Client: The site on Csm2, a CRISPR system protein from a Candidatus Lokiarchaeota archaeon, is crowded with arginines and lysines, with aromatic rings among them. How can a helical minibinder accommodate so much positive charge and still pack closely?

The target sequence is: MARNEYKVHQKVKDNTDDLLEGNGRLIVDVSEDIGKQTSGRYGVTTNQIRRIFGDLKRYQYREFDPDKIQLIRPKLAYTFSRHNRYQGIDLLLGTIDYLIDKVKTGDQFTNIVNLFESILAYHKKYGGK

The starting binder is: NRRIRRMLRRIRRYLRRQLRAARRKGIRLSDEVMDYIKDTLEDVEEFGYDAINNPEEADILEEEFEAAVDDFVELIEDAFEEAQ

The predicted pose of the binder on its target:
Amino acid sequence: MARNEYKVHQKVKDNTDDLLEGNGRLIVDVSEDIGKQTSGRYGVTTNQIRRIFGDLKRYQYREFDPDKIQLIRPKLAYTFSRHNRYQGIDLLLGTIDYLIDKVKTGDQFTNIVNLFESILAYHKKYGGK
Amino acid sequence: NRRIRRMLRRIRRYLRRQLRAARRKGIRLSDEVMDYIKDTLEDVEEFGYDAINNPEEADILEEEFEAAVDDFVELIEDAFEEAQ
Repeated sequence: MARNEYKVHQKVKDNTDDLLEGNGRLIVDVSEDIGKQTSGRYGVTTNQIRRIFGDLKRYQYREFDPDKIQLIRPKLAYTFSRHNRYQGIDLLLGTIDYLIDKVKTGDQFTNIVNLFESILAYHKKYGGK
Repeated sequence: NRRIRRMLRRIRRYLRRQLRAARRKGIRLSDEVMDYIKDTLEDVEEFGYDAINNPEEADILEEEFEAAVDDFVELIEDAFEEAQ
């Protein structure tokens, strides 16, 4: 039940650059799959996803700095340590952590924010609470 | 921010009223559902305090807080409907 390691979505690992450059079909496919895997009776809560999204949006509104956005990653680790019993949290946090590590430009960061917004939407679609 | 603090008090009171009403009707929520509600309430409270503590970003943070409150109310309604 409790998770002890991050997971990274396989399509994200295989297509990192294409996703960072804003491939819309890839963003949709990955976000729908993560949204579905985090939904369900004891999945990641909508509010947990919304909180991470809020952190991303705050950095998006600032002038982009590839080093400062790395400060999101400890927040993800803290969330994981407190909530590692929720289904899909390892995939959600692991995939975002992986992408933040790879981001070099503000446009790439915007595409990650778009990915996360889509994850929230699909989470709700599949009955997430 | 006085509006956010008032909203936090209102949602706590709302939850207490719902739990009290459920007890009167003999409706019982499982420990797992109660834990889920508790965790979600804590998240809503954190959204509220973020908005209070960061007034320069208040418009965005208040919007997210209000969305979190709406999601919490929906969770409560669904939990009690399912338990009936």

Consultant: We can take it candidate by candidate, comparing each with the working design, the best one so far. All structures and binding outcomes here come from computation, and none from measurement.

Client: Take Y36→R/L75→W. Binder Y36 hydrogen-bonds to the backbone of target G43 and rests against T45 and Y86, while binder L75 only grazes target K129.

Consultant: The calculation strongly favors this pair, which becomes the working design. R36 keeps the tyrosine's contacts, and W75 packs against target K129. The broad indole probably covers the lysine's carbon chain better, though either substitution could supply the gain.

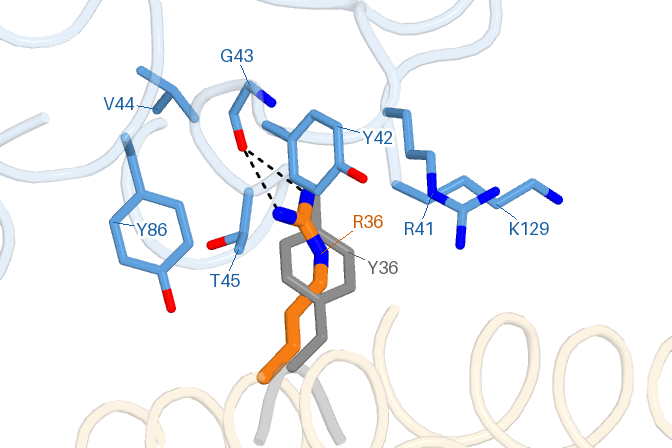
Y36→R near target G43, T45 and Y86, with old side chains gray, new ones orange and target residues blue. Each close-up shows one of several predicted models, with close polar atoms joined by dashes; some don't hold up in repeat predictions, and the text doesn't count them.

Client: What about E63→L/F72→I/D78→P? The binder's E63 and D78 form salt bridges with target K57 and K129, and its F72 brushes target N47.

Consultant: Predicted affinity decreases sharply. Both bridges disappear, while I72 stays marginal. Lost charge pairing may be responsible, and proline could also distort the binder's third helix.

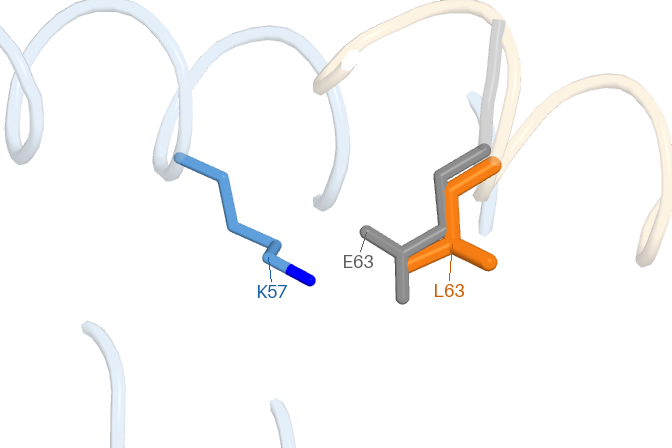
E63→L beside target K57.

Client: And F47→Y/L61→I/F72→Y? Binder F47 lies against target R51, L61 against target R58, and F72 hardly reaches the target.

Consultant: By the model, this candidate is far less likely to bind. All three keep their partners, so the contacts offer little explanation. An added hydroxyl or isoleucine's earlier branching may fit poorly.

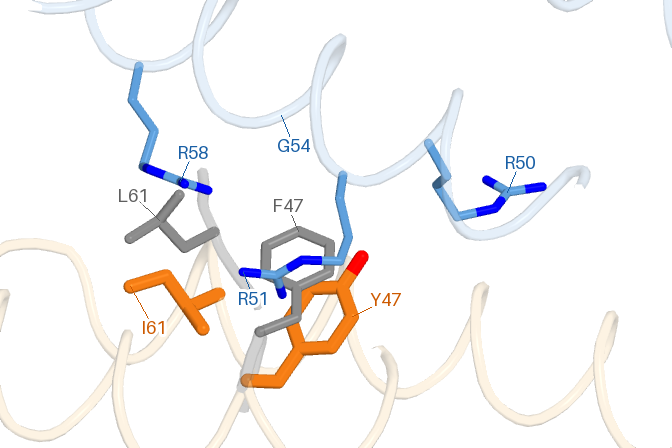
F47→Y/L61→I among target R50, R51, G54 and R58.

Client: How does E57→D fare? Binder E57 packs against target R58 and bridges to both R58 and R62.

Consultant: Predicted affinity increases, and D57 joins the working design. It keeps both salt bridges, and binder I60 now reaches target R58. The shorter acid may let the helix settle closer while moving less itself.

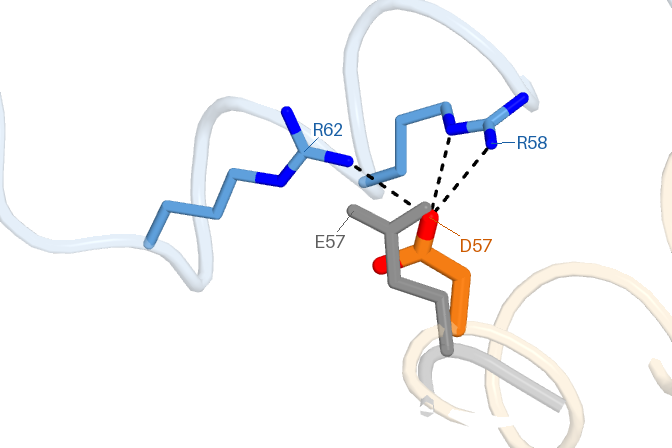
E57→D with target R58 and R62.

Client: Consider D43→Q/D71→Q. Binder D43 pairs with target R82 and hydrogen-bonds to H83; binder D71 pairs with target R50 and K124.

Consultant: This is disfavored by the calculation. Q43 hydrogen-bonds to target T45 and Q71 to target K124, but their salt bridges are gone. Neutral amides seem poor replacements for at least one of these acids.

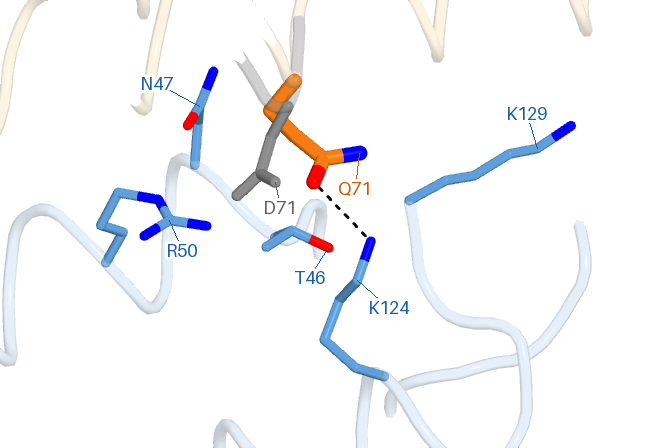
D71→Q near target T46, N47, R50 and K124.

Client: What happens with D57→G/L61→R? Binder D57 bridges target R58 and R62, and L61 sits against target G54 and R58.

Consultant: There is a large decrease in predicted affinity. G57 makes no lasting contact, and R61 brings positive charge close to target R58. Repulsion, lost bridges and glycine's flexibility could all contribute.

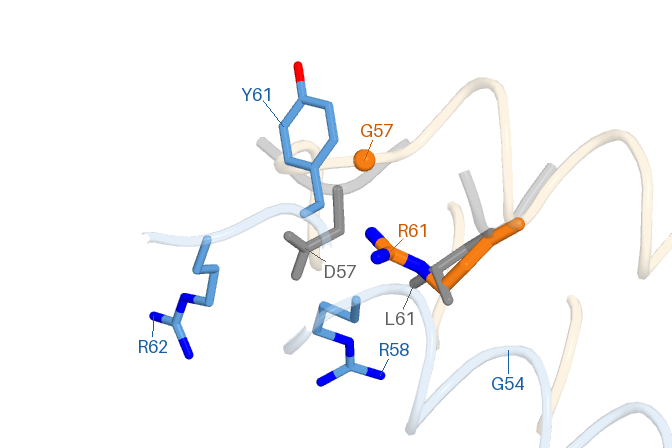
D57→G/L61→R near target G54, R58, Y61 and R62.

Client: Then I60→V/E64→Q/A68→G? Binder I60 touches target K57, R58 and Y61. E64 bridges target R50 and K57 and lies over F53 and G54, while A68 skims target N47 and R50.

Consultant: The model makes this more likely to bind, so all three are carried forward. V60 still meets target K57 and Y61, Q64 hydrogen-bonds to R50 and keeps its packing on F53 and G54, and G68 remains marginal. Smaller side chains may ease the fit enough to offset the lost bridges, but no single substitution can be credited.

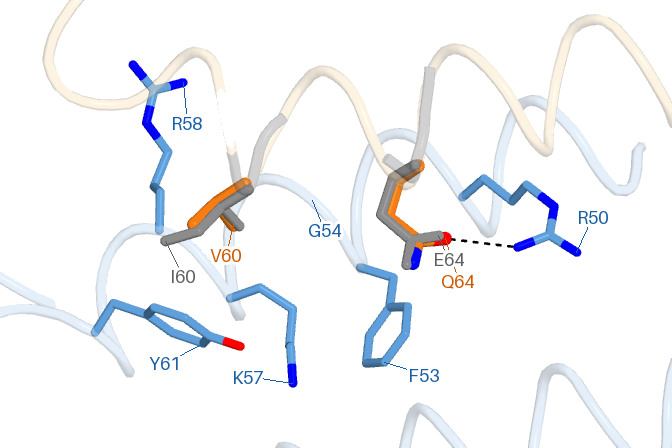
I60→V/E64→Q with target R50, F53, G54, K57 and Y61.

Client: How about W75→F, where the binder's tryptophan lies along target K129?

Consultant: The calculation strongly disfavors it. F75 still packs there, but binder D43 loses its bonds to target R82 and H83. The smaller ring may cover the lysine less well and let the binder shift.

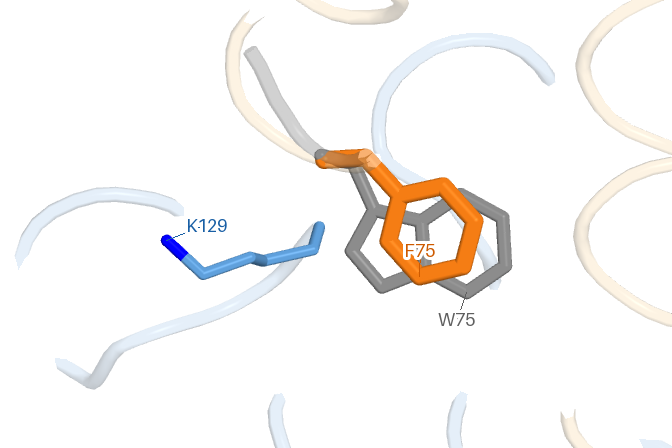
W75→F against target K129.

Client: And F47→M/G68→A? Binder F47 rests on target R51, and G68 lightly touches target N47 and R50.

Consultant: Predicted affinity decreases steeply. M47 reaches both target R50 and R51, and A68 stays marginal, but binder L61 loses target G54. Flexible methionine may be a poor stand-in for a flat ring, or the restored methyl may hold the helix away.

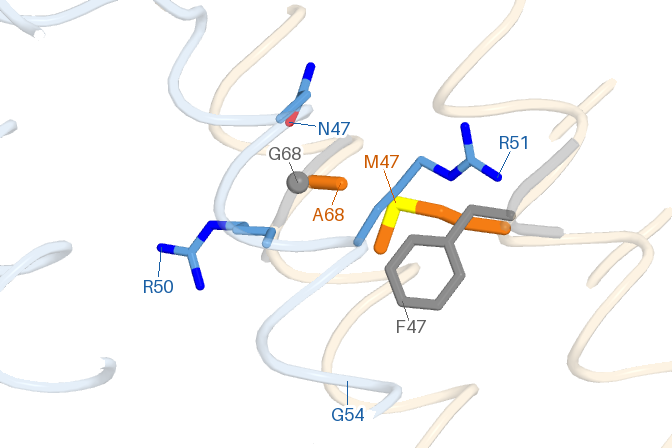
F47→M/G68→A near target N47, R50, R51 and G54.

Client: What does D39→R do? Binder D39 bridges target R85, hydrogen-bonds to Y86 and packs against H83.

Consultant: It leaves the binder less likely to bind, by the model. R39 loses those interactions and merely grazes target R41, Y42 and Y86. This basic loop apparently prefers an acid opposite it.

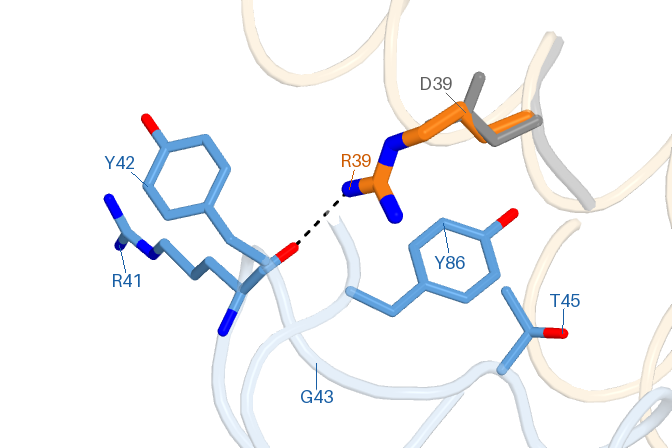
D39→R near target R41, Y42 and Y86, with the old binder laid onto the new pose.

Client: Take L61→K/Q64→A. Binder L61 contacts target G54 and R58; Q64 hydrogen-bonds to target R50 and covers F53 and G54.

Consultant: This pair is heavily disfavored by the calculation. K61 only brushes target D55 and R58, and A64 scarcely reaches R50. The likely cost is that both side chains stop covering the patch around target G54.

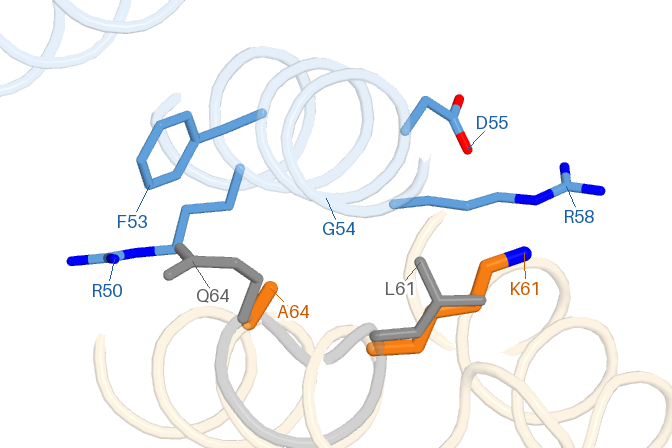
L61→K/Q64→A near target R50, F53, G54, D55 and R58.

Client: What about L61→A alone, at that same contact with target G54 and R58?

Consultant: Predicted affinity again decreases greatly. A61 has no stable contact, so this position matters by itself. Target G54 has no side chain, and leucine probably fills the space above it while lying along the carbon chain of R58.

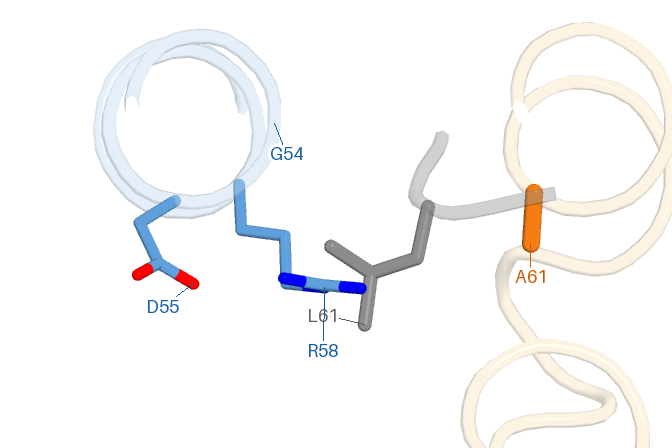
L61→A beside target G54, D55 and R58.

Client: And R36→K? Binder R36 hydrogen-bonds to the backbone of target G43 and packs against T45.

Consultant: By the model, binding becomes much less likely. K36 keeps both contacts and adds target R41 and Y86, so the local contacts do not explain the result. Arginine's flat guanidinium group may suit the loop in a way that charge alone does not.

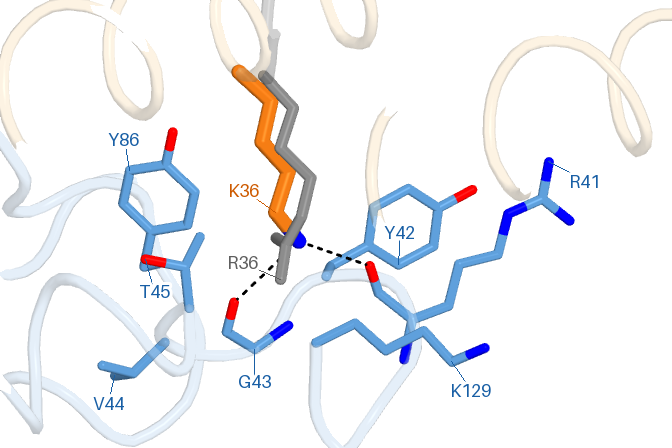
R36→K along target R41, G43, T45 and Y86.

Client: How does F47→Q compare, given the binder ring's packing against target R51?

Consultant: The calculation disfavors it by a wide margin. Q47 still touches target R51, but binder D50 loses its bridge to target R58. Taken with the tyrosine and methionine candidates, which carry other substitutions too, this suggests a preference for a plain, nonpolar ring.

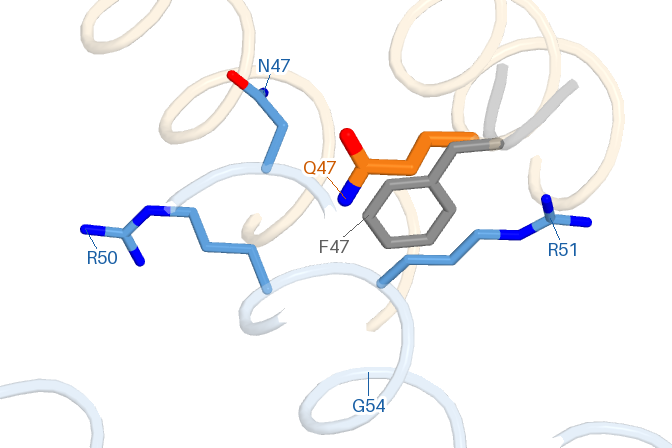
F47→Q near target N47, R50, R51 and G54.

Client: Consider D71→L/F72→L. Binder D71 packs against target T46 and bridges R50 and K124, while F72 just reaches target N47.

Consultant: Predicted affinity decreases markedly, and the model cannot place this binder reliably, so no new contacts can be described. Losing the doubly paired acid is a plausible cause, though F72 may also support the binder's own fold.

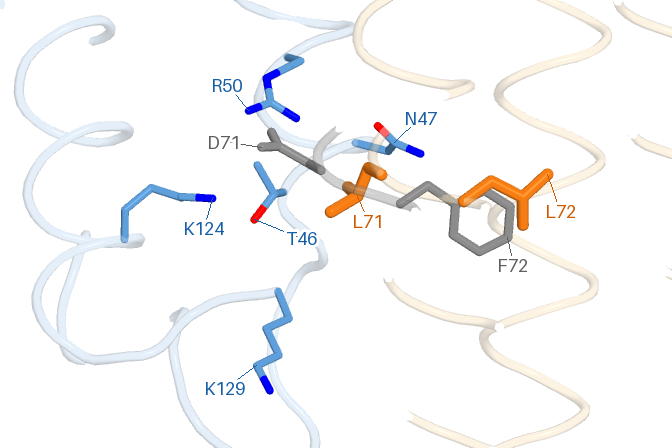
D71→L/F72→L with target T46, N47, R50 and K124.

Client: What about E46→K? Binder E46 bridges target R82 and both packs against and hydrogen-bonds to Y78.

Consultant: That is far less likely to bind, by the model. K46 lies against target R51, like charge beside like, and binder D43 also loses target R82. Reversing the charge probably unsettles this whole cluster.

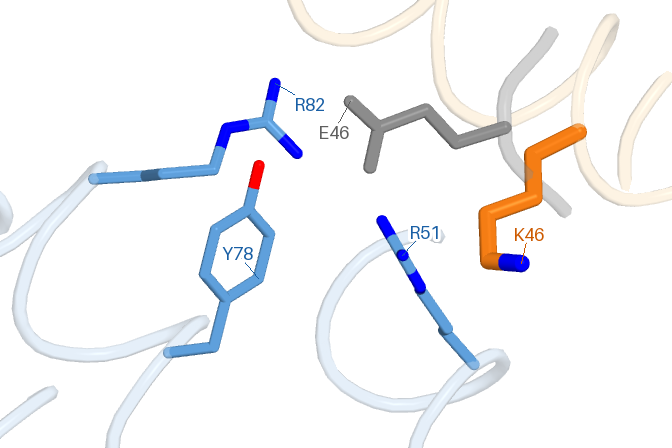
E46→K among target R51, Y78 and R82.

Client: And E42→I, where binder E42 also bridges target R82?

Consultant: Predicted affinity is essentially unchanged, and the working design keeps E42. I42 packs against target R82 instead. Binder D43 and E46 still pair with that arginine, which may make this bridge dispensable.

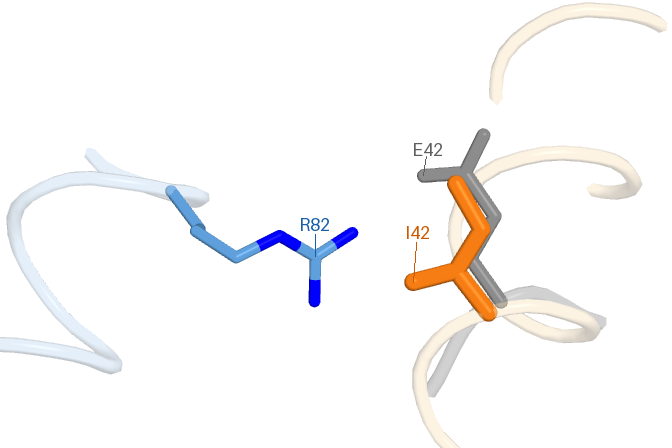
E42→I beside target R82.

Client: Which design comes out best overall?

Consultant: The one carrying Y36→R/E57→D/I60→V/E64→Q/A68→G/L75→W. The calculation strongly favors it over the start and models its interface with confidence.

Its sequence is: NRRIRRMLRRIRRYLRRQLRAARRKGIRLSDEVMDRIKDTLEDVEEFGYDAINNPEDADVLEEQFEAGVDDFVEWIEDAFEEAQ

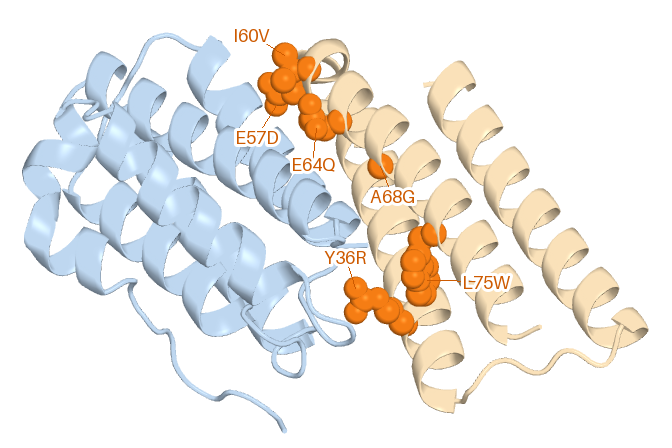
The whole final complex, with the target pale blue, the binder pale orange and side chains that differ from the start as orange spheres.

Client: So what does this target want from a binder?

Consultant: The predictions favor well-placed acids from the binder's second and third helices: D39 facing target R85, E46 facing Y78 and R82, and the short D57 facing R58 and R62. Binder D43, D71 and D78 also look worth keeping, though they change only alongside other residues. Binder position 42 tolerates isoleucine.

Between the charges, the predictions favor specific shapes: binder F47 on target R51, L61 over G54 and R58, W75 along K129, and R36 at the G43 backbone. Binder V60, Q64 and G68 are favored as a group. The model argues against positive charge at binder positions 39, 46 and 61, against trimming L61, and against assuming that a similar side chain will do, since even R36→K and W75→F carry large predicted costs.